The target was the lipid A 3-O-deacylase PagL from Umboniibacter: MKTLRRFTFILTLPLWVASALVHANNFDVHSLVLNVGGGKQFDASQDNQLVAFDVEWWAWNRSPRQTLSIGSSVAQWRTNANMGAKVVNVVSIYPQLTLYYPQDFPVGKVFFQVRALGPSWLSENALGDRHQSRNFAFNARLAAGIVTPNDWIISLSYQHISNAGWSRTNDGWDSPINLAIGRRF

The starting binder was a nanobody, numbered here sequentially along its chain: QVQLVESGGGSVQAGGSLRLSCAASGSTDFLLAKAWFRQAPGKGREGVAVIRSSPYYADAVKGRFTISQDNAKNTLYLQMNSLKPEDTAMYYCAASTAFIFRGLLFEPGKYDYWGQGTQVTVSS

Predicted structure:
């Protein structure tokens, strides 16, 4: 009965957020980023989809090539699994490290970005067949991309949700490939 | 290490124009805010203009001053037009390696690097 709902989220939310990013000139944050992606869950028969909206509230450049920032994320995960919760909303807060490649290019600055473990609240303790024991977990993300000369952000990322073995049930779930677009302010 | 050096100050009649420059030695890629402050005799430092992603101006200078930068030359500029005697002050270039919220952009304590200053004198 709810099979069609897993695709509706994919089409409507990203369009709203993308339009907001195009017109966002007055936000008092370091960056705003929309992530959209998914793929096959490792070690399972389910596919997952992710839409996430990330905010870097504050940033500090420790050196010419290292930025520490504080961010938060609001995300919706969906799955095509036949059993279990098919939608999980996730709110995360996290420190984030960005490493810039030392050579500049005409297209912009190349970066790698790490969110090792971000405390996260989950609306459900499972995504399909993948179970956590609590409505709390950690959000991890690895990304690579560019910041253009006009402060646009374009990247590819991997995201992971798990409790890092902190409780007995920690199946975890993944979004293997996510495209991101964002802006710095 | 970043060193900031101002230039372009001088004396001018009211209504005139000056362009201040701030040359940065070393890499400036890690600076998240760059600013001009000024200090008149007997007064504290006050913010004049800040560039983050966008420029921001103190009310006293809006429409008369323009902040800009040339990334290739690692240089920050302040174009000052329609100068008034009350613009007379020592002008300082400043920069921060941390993101500064809009309500704090004109707080001197948020800036890590400062130049030596350049004098601007506007006569009647």
């Amino acid at each position: 009965m709810k099979t069609l709902r897993r695709f509706t989220f994919i089409l409507t939310l990203p369009l709203w957020v993308a339009s907001a990013l195009v017109h966002a000139n007055n936000f008092d944050v370091h960056s705003l980023v929309l992530n959209v992606g998914g793929g096959k869950q490792f070690d399972a028969s389910q596919d997952n989809q992710l839409v996430a909206f990330d905010v870097e509230w504050w940033a500090w450049n420790r050196s010419p090539r290292q930025t520490l920032s504080i961010g938060s994320s609001v995300a919706q995960w969906r799955t095509n699994a036949n059993m279990g919760a098919k939608v999980v909303n996730v709110v995360s807060i996290y420190p984030q490290l960005t490493l810039y490649y030392p050579q500049d290019f005409p297209v912009g600055k190349v970066f790698f970005q790490v969110r090792a473990l971000g405390p996260s609240w989950l609306s459900e303790n499972a995504l399909g067949d993948r179970h956590q024991s609590r409505n709390f977990a950690f959000n991890a993300r690895l990304a690579a991309g560019i910041v253009t000369p006009n402060d646009w952000i374009i990247s590819l990322s991997y995201q992971h949700i798990s409790n890092a073995g902190w409780s007995r049930t920690n199946d975890g779930w993944d979004s293997p490939i996510n495209l991101a677009i964002g802006r710095r302010f | 290490q970043v060193q900031l050096v101002e230039s372009g100050g001088g004396s001018v009649q009211a209504g005139g124009s000056l362009r201040l420059s701030c040359a940065a030695s070393g890499s400036t890629d890690f600076l998240l805010a760059k600013a001009w402050f000024r200090q008149a005799p007997g007064k504290g430092r006050e913010g004049v203009a800040v560039i983050r992603s966008s420029p921001y101006y103190a009310d006293a200078v809006k429409g008369r001053f323009t902040i800009s930068q040339d990334n290739a030359k690692n240089t920050l500029y302040l174009q000052m037009n329609s100068l008034k005697p009350e613009d007379t002050a020592m002008y300082y270039c400043a920069a921060s390696t941390a993101f500064i919220f809009r309500g704090l952009l004109f707080e001197p304590g948020k800036y890590d690097y400062w130049g030596q200053g350049t004098q601007v004198t506007v006569s009647s």

No design was made or tested, so all structures and binding effects are computed predictions.

The first round put glycine in place of Ala98 and isoleucine in place of Phe101, both in the nanobody's CDR3. Each original side chain lay against the target's Trp58, and Phe101 also met its Asp28. The mutations severely compromised predicted affinity. No reliable pose emerged, though a smaller packing surface and a floppier loop were plausible causes.

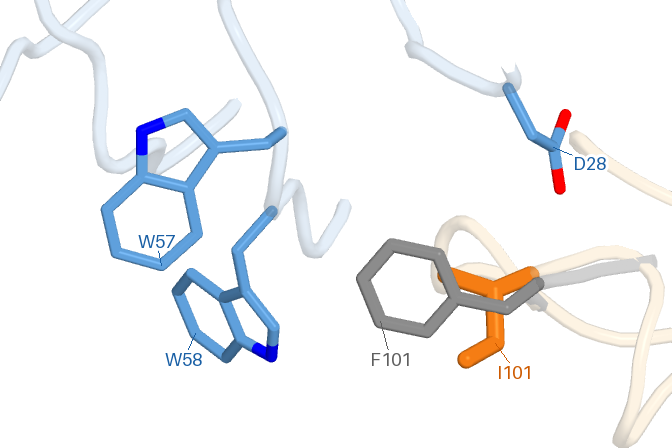
Isoleucine in place of Phe101 near target Asp28, Trp57 and Trp58, with the old side chain gray, the new one orange and target residues blue. Here and below, any dashes link polar atoms that lie close in one sampled model; a bond that most other predictions lack is treated as absent in the text.

Methionine in place of Thr97 and alanine in place of Phe99 were examined next. Thr97 paired backbones with the target's Asn61, while Phe99 covered target residues 28 to 30 and hydrogen-bonded through its backbone to Trp58 and Ala59. Modelled binding was greatly diminished. The complex could not be placed with confidence, perhaps because alanine filled little of the space the ring had occupied.

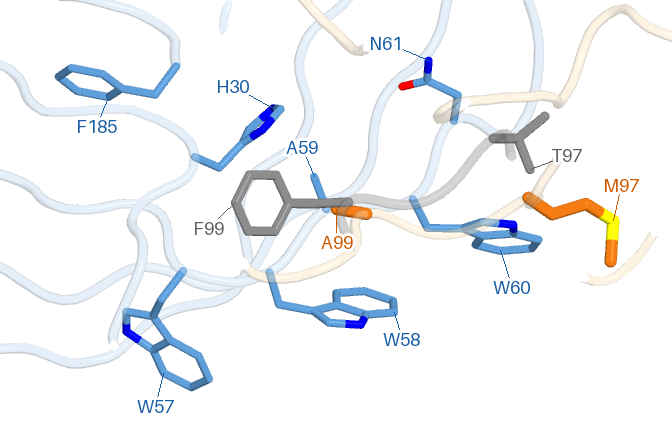
Alanine in place of Phe99 and methionine in place of Thr97, with the target's His30 and Trp57 through Asn61.

The third round tried tyrosine in place of Phe99 and histidine in place of Phe30, a CDR1 residue resting on the target's Asn61, Ser63 and Pro64. Following these mutations, the nanobody was expected to bind far less tightly. Its pose was uncertain. Both made a packed ring more polar, which may have been costly.

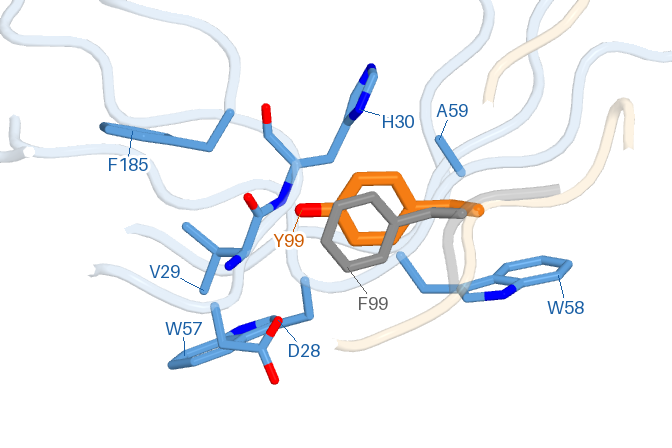
Tyrosine in place of Phe99, laid onto the earlier design's pose beside target Asp28, Val29, His30 and Trp58.

Then came methionine in place of Phe99 and serine in place of Arg52, which reached from CDR2 to form a salt bridge with the target's Asp28 and touch its Phe185. Predicted binding stayed roughly put, and the starting design remained the incumbent. Met99 preserved the ring's contacts and added the target's Trp57. The nanobody's Ser52, Ser53 and Tyr56 all hydrogen-bonded to target Asp28, possibly making up for the salt bridge.

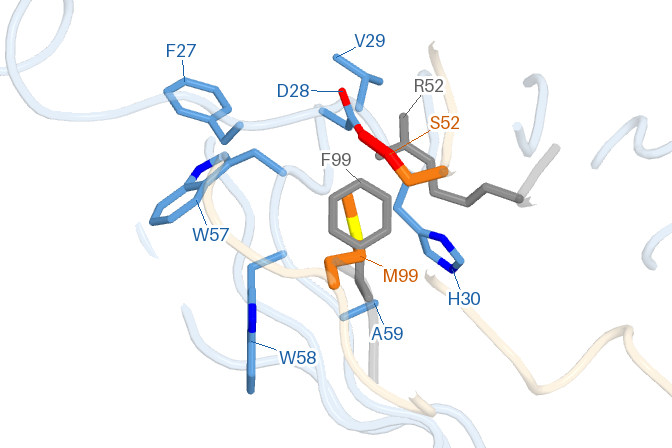
Methionine in place of Phe99 and serine in place of Arg52, with target Asp28, His30, Trp57 and Trp58.

Round five used phenylalanine in place of Leu32, which sat on the target's Ala59 and Asn61, and glycine in place of Ser53, which contacted its Asp151 and Phe185. Against the incumbent, the variant was computed to be much weaker. Without a dependable pose, crowding by the larger ring was only a guess.

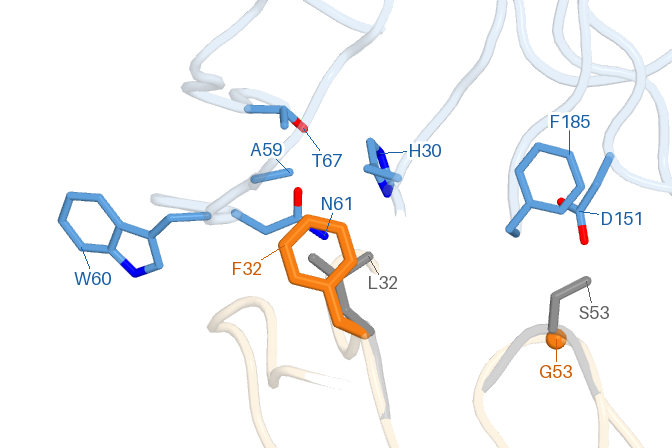
Phenylalanine in place of Leu32 and glycine in place of Ser53, overlaid on the earlier pose near target Ala59, Asn61, Asp151 and Phe185.

The sixth round placed tyrosine in place of Asp29 and isoleucine in place of Arg102. Asp29 formed a salt bridge with the target's Lys109 but lay near its like-charged Asp104, and Arg102 engaged the target's Asn26 and Asp28. The mutations largely spared predicted affinity and were not kept. Tyr29 leaned on target Lys109, and Ile102 retained the backbone hydrogen bond to target Asp28. Losing an attraction and a repulsion together may have evened out.

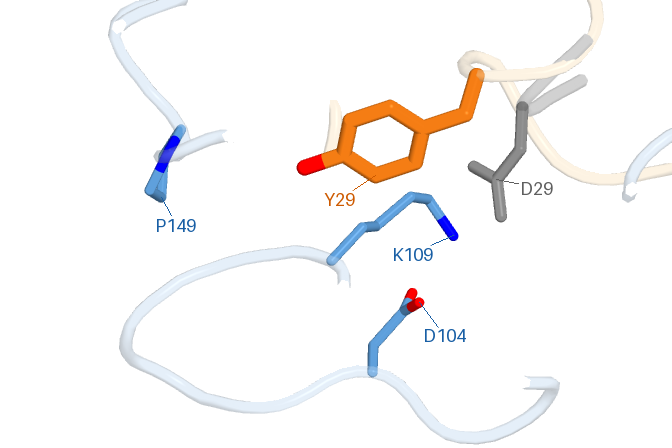
Tyrosine in place of Asp29, with target Asp104 and Lys109.

Round seven examined methionine in place of Phe99 with isoleucine in place of Arg102, the residues facing the target's Trp58 and Asn26, respectively, and sharing its Asp28. Modelled binding was enhanced, and this design became the incumbent. Both positions kept their backbone hydrogen bonds, while the nanobody's Arg52 and Ser53 gained bonds to target Asn26. That CDR2 adjustment may have helped, but neither mutation could take sole credit, each having appeared earlier in a neutral pair.

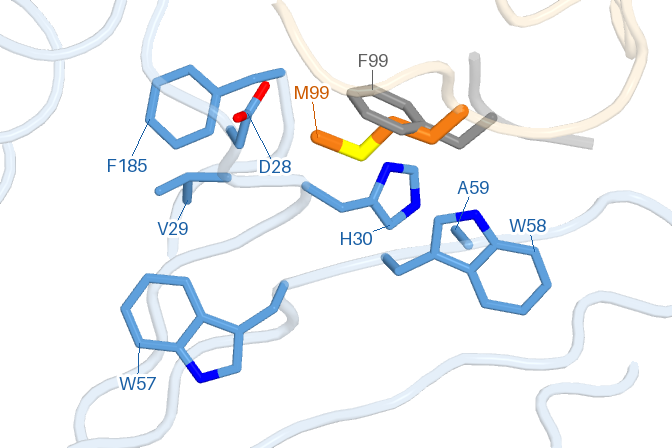
Methionine in place of Phe99, with target Asp28, Val29, His30 and Trp58.

Next were valine in place of Phe30, then packed on the target's Asn61 and Pro64, and serine in place of Phe101, packed on its Asp28 and Trp58. This nanobody was predicted to bind much less tightly. Val30 held its backbone bond to target Asn61 but no longer packed there, Ser101 made no lasting contact, and CDR2 lost several hydrogen bonds. The small replacements probably left too much surface uncovered.

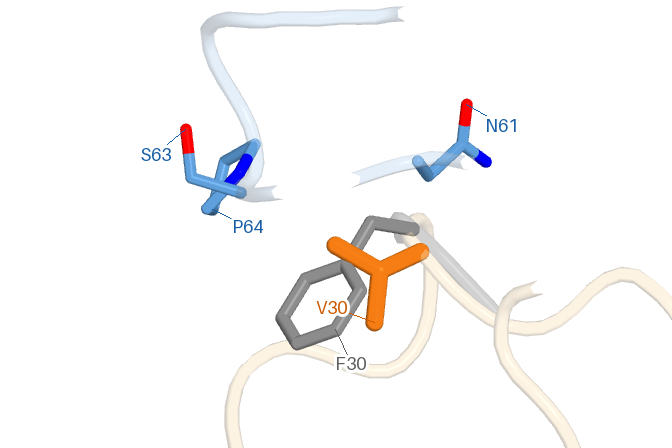
Valine in place of Phe30, with target Asn61, Ser63 and Pro64.

Round nine combined lysine in place of Thr28, isoleucine in place of Leu32, alanine in place of Ser53 and glutamate in place of Ala98. Thr28 had no stable partner, while the others touched the target's Ala59 and Asn61, Asn26 and Phe185, and Trp60, respectively. Computed binding went down steeply, with no trustworthy pose. A charge pressed against that tryptophan was one possible cause among several.

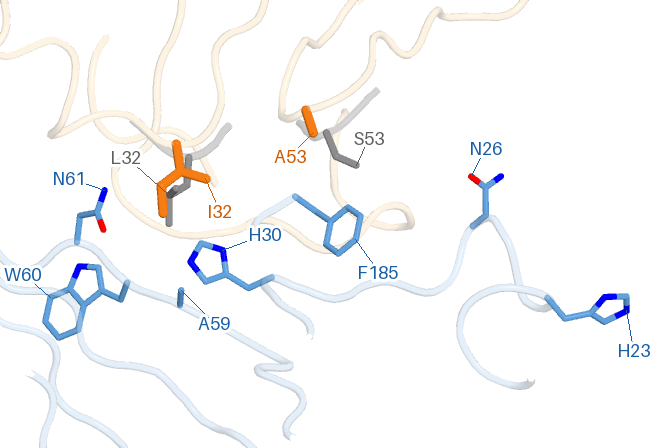
Isoleucine in place of Leu32 and alanine in place of Ser53, with target Asn26, Ala59, Asn61 and Phe185.

The tenth round introduced methionine in place of Phe30, beside the target's Asn61 and Pro64, and leucine in place of Ser54, which hydrogen-bonded to its His23 and Asn26. The variant was predicted to be about equivalent to the incumbent and was set aside. Met30 covered the same patch plus target Ser63, suggesting that a long nonpolar chain could replace the ring. Leu54 lost the hydrogen bonds but still lay against target Asn26.

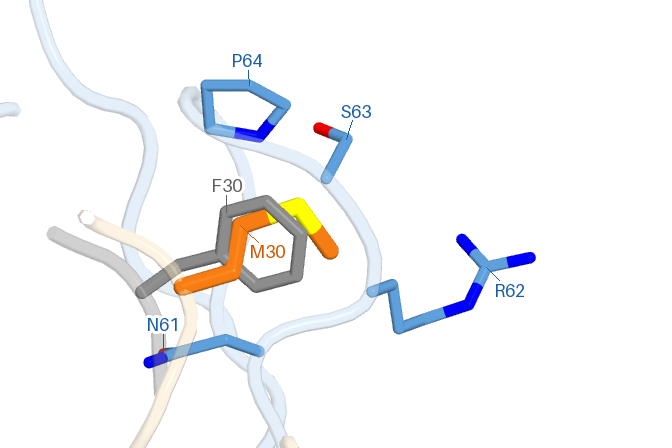
Methionine in place of Phe30, with the target's Asn61 through Pro64.

Round eleven tried tyrosine in place of Ser53, which contacted the target's Asn26 and Phe185, and phenylalanine in place of Gly103, which had no steady contact. The mutations boosted predicted affinity and were carried forward. Tyr53 nestled among the target's Val22, His23, Asn26 and Phe185 and hydrogen-bonded to the backbone of its Phe27 and Val29. Phe103 stayed off the interface, so filling this recess was the likelier explanation, though it was not isolated.

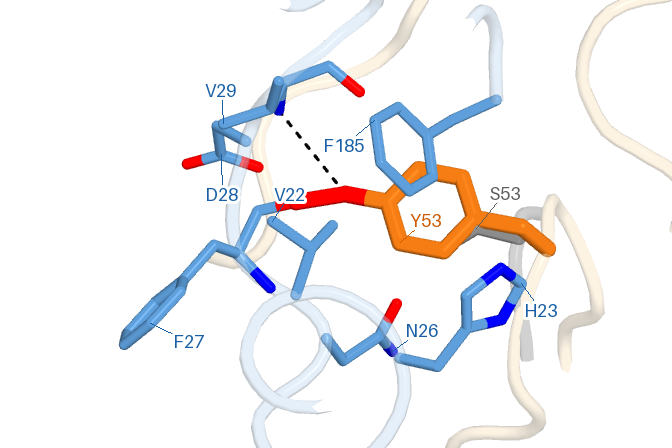
Tyrosine in place of Ser53, with target Val22, His23, Asn26 and Phe185.

The twelfth round examined methionine in place of Phe30, phenylalanine in place of Tyr53, leucine in place of Ser54 and isoleucine in place of Tyr56. Phe30 lay along the target's Asn61, Ser63 and Pro64, Tyr53 filled the recess, Ser54 touched target His23 and Asn26, and Tyr56 only grazed that asparagine. Modelled binding was enhanced, giving a new incumbent. Met30 and Phe53 kept their predecessors' packing, Leu54 reached target Ala24, and Ile56 remained peripheral. Phe53 and Leu54 both made backbone bonds to target Asn26. The tyrosine hydroxyl thus seemed dispensable, but the gain could not be assigned to one mutation.

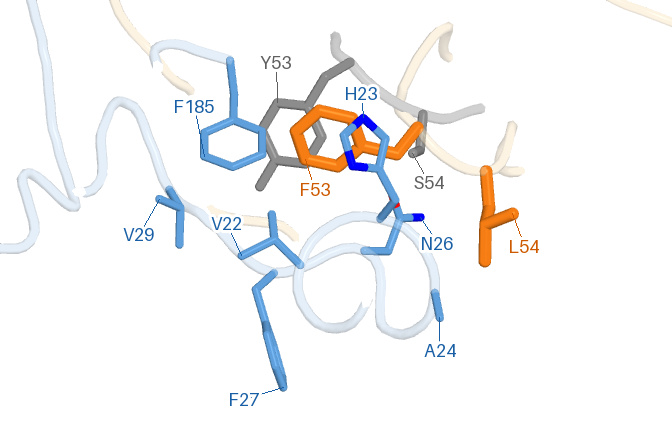
Phenylalanine in place of Tyr53 and leucine in place of Ser54, with target Val22, His23, Ala24, Asn26 and Phe185.

Then came glutamate in place of Ser27, which brushed the target's Pro64, and isoleucine in place of Phe53, the ring in the recess. Following these mutations, the nanobody was expected to bind less tightly. Glu27 settled against that proline, but Ile53 reached only target His23 and Phe185, suggesting that hydrophobicity without a ring's breadth was insufficient.

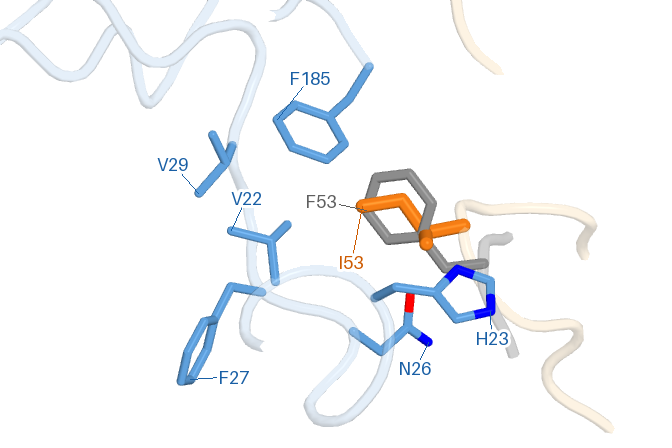
Isoleucine in place of Phe53, with target Val22, His23, Asn26 and Phe185.

Round fourteen used lysine in place of Arg52, which bonded to the target's Asn26, Phe27 and Asp28, and tyrosine in place of Met99, which spanned target residues 28 to 30 and 57 to 59. Predicted binding fell sharply. Lys52 lost the salt bridge and kept only its link to target Asn26. Tyr99 gained hydrogen bonds to target Asp28 and Val29 but stopped packing on Val29, His30 and Trp57. The added polar contacts apparently could not offset these losses.

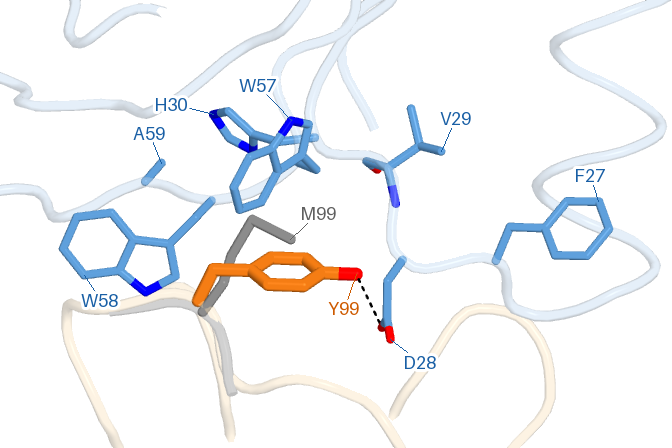
Tyrosine in place of Met99, with target Asp28, Val29, His30 and Trp57.

Round fifteen brought tyrosine in place of Asp29, histidine in place of Met30, phenylalanine in place of Ala98 and isoleucine in place of Met99. Asp29 skimmed the target's Asn61 and Lys109, Met30 and Ala98 rested on its Pro64 region and Trp60, and Met99 lay between its His30 and Trp58. Against the incumbent, the variant was computed to be far weaker. No convincing pose was found, although bulk and branching in CDR3 might have disturbed the backbone pairing.

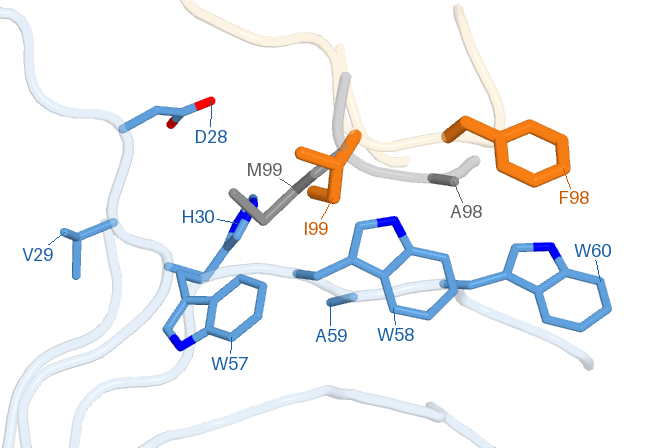
Isoleucine in place of Met99 and phenylalanine in place of Ala98, with target His30, Trp58, Ala59 and Trp60.

The sixteenth round put serine in place of Phe53, in the recess by the target's Phe185, and tyrosine in place of Met99, beside its Trp57 and Trp58. The mutations compromised predicted affinity. Ser53 retained only a hydrogen bond to target His23, while Tyr99 kept most contacts but lost target Trp57. Emptying the recess probably contributed.

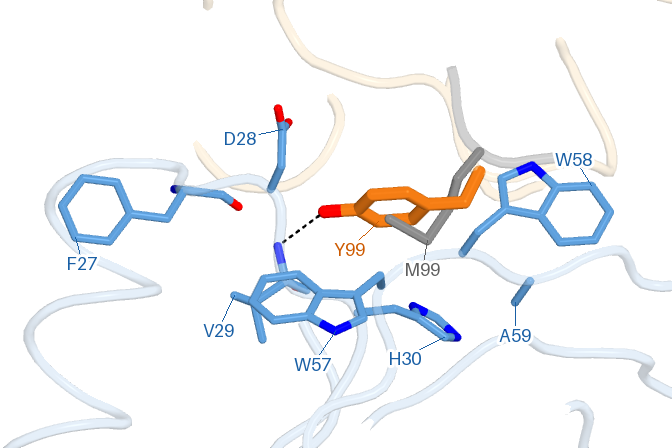
Tyrosine in place of Met99, with the target's Asp28 through His30 and Trp57 through Ala59.

The best design was that of round twelve, confidently posed and predicted to bind far better than the start. It carried Met30, Phe53, Leu54, Ile56, Met99, Ile102 and Phe103: QVQLVESGGGSVQAGGSLRLSCAASGSTDMLLAKAWFRQAPGKGREGVAVIRFLPIYADAVKGRFTISQDNAKNTLYLQMNSLKPEDTAMYYCAASTAMIFIFLLFEPGKYDYWGQGTQVTVSS

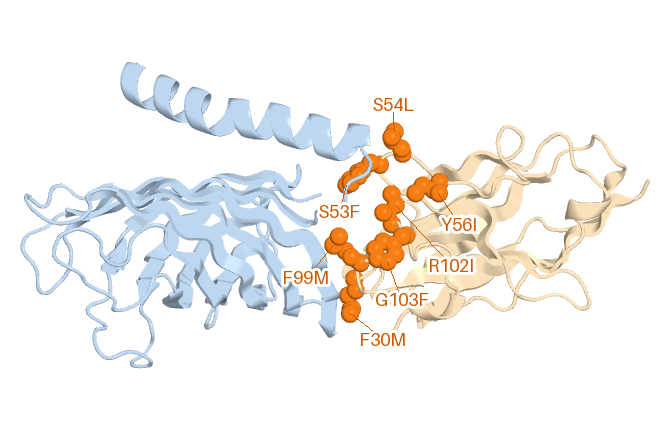
The final complex, with the target pale blue, the nanobody pale orange and side chains differing from the start as orange spheres.

The predictions favored a nanobody whose positions 97 and 99 paired backbones with the target's Trp58 to Asn61 strand, flanked by nonpolar side chains: methionine or phenylalanine at 30 and 99, leucine at 32, a small alanine at 98 and phenylalanine at 101. In CDR2 they favored an aromatic ring at 53, between the target's Val22 and Phe185, and arginine at 52 to engage its Asn26 and Asp28, although serine there was tolerated in one pairing. Leucine at 54 and isoleucine at 102 suited the same target loop. The choices to avoid, all seen only in combinations, were tyrosine, alanine or isoleucine at 99, histidine or valine at 30, lysine at 52, replacements for Leu32, Ala98 or Phe101, and loss of the ring at 53.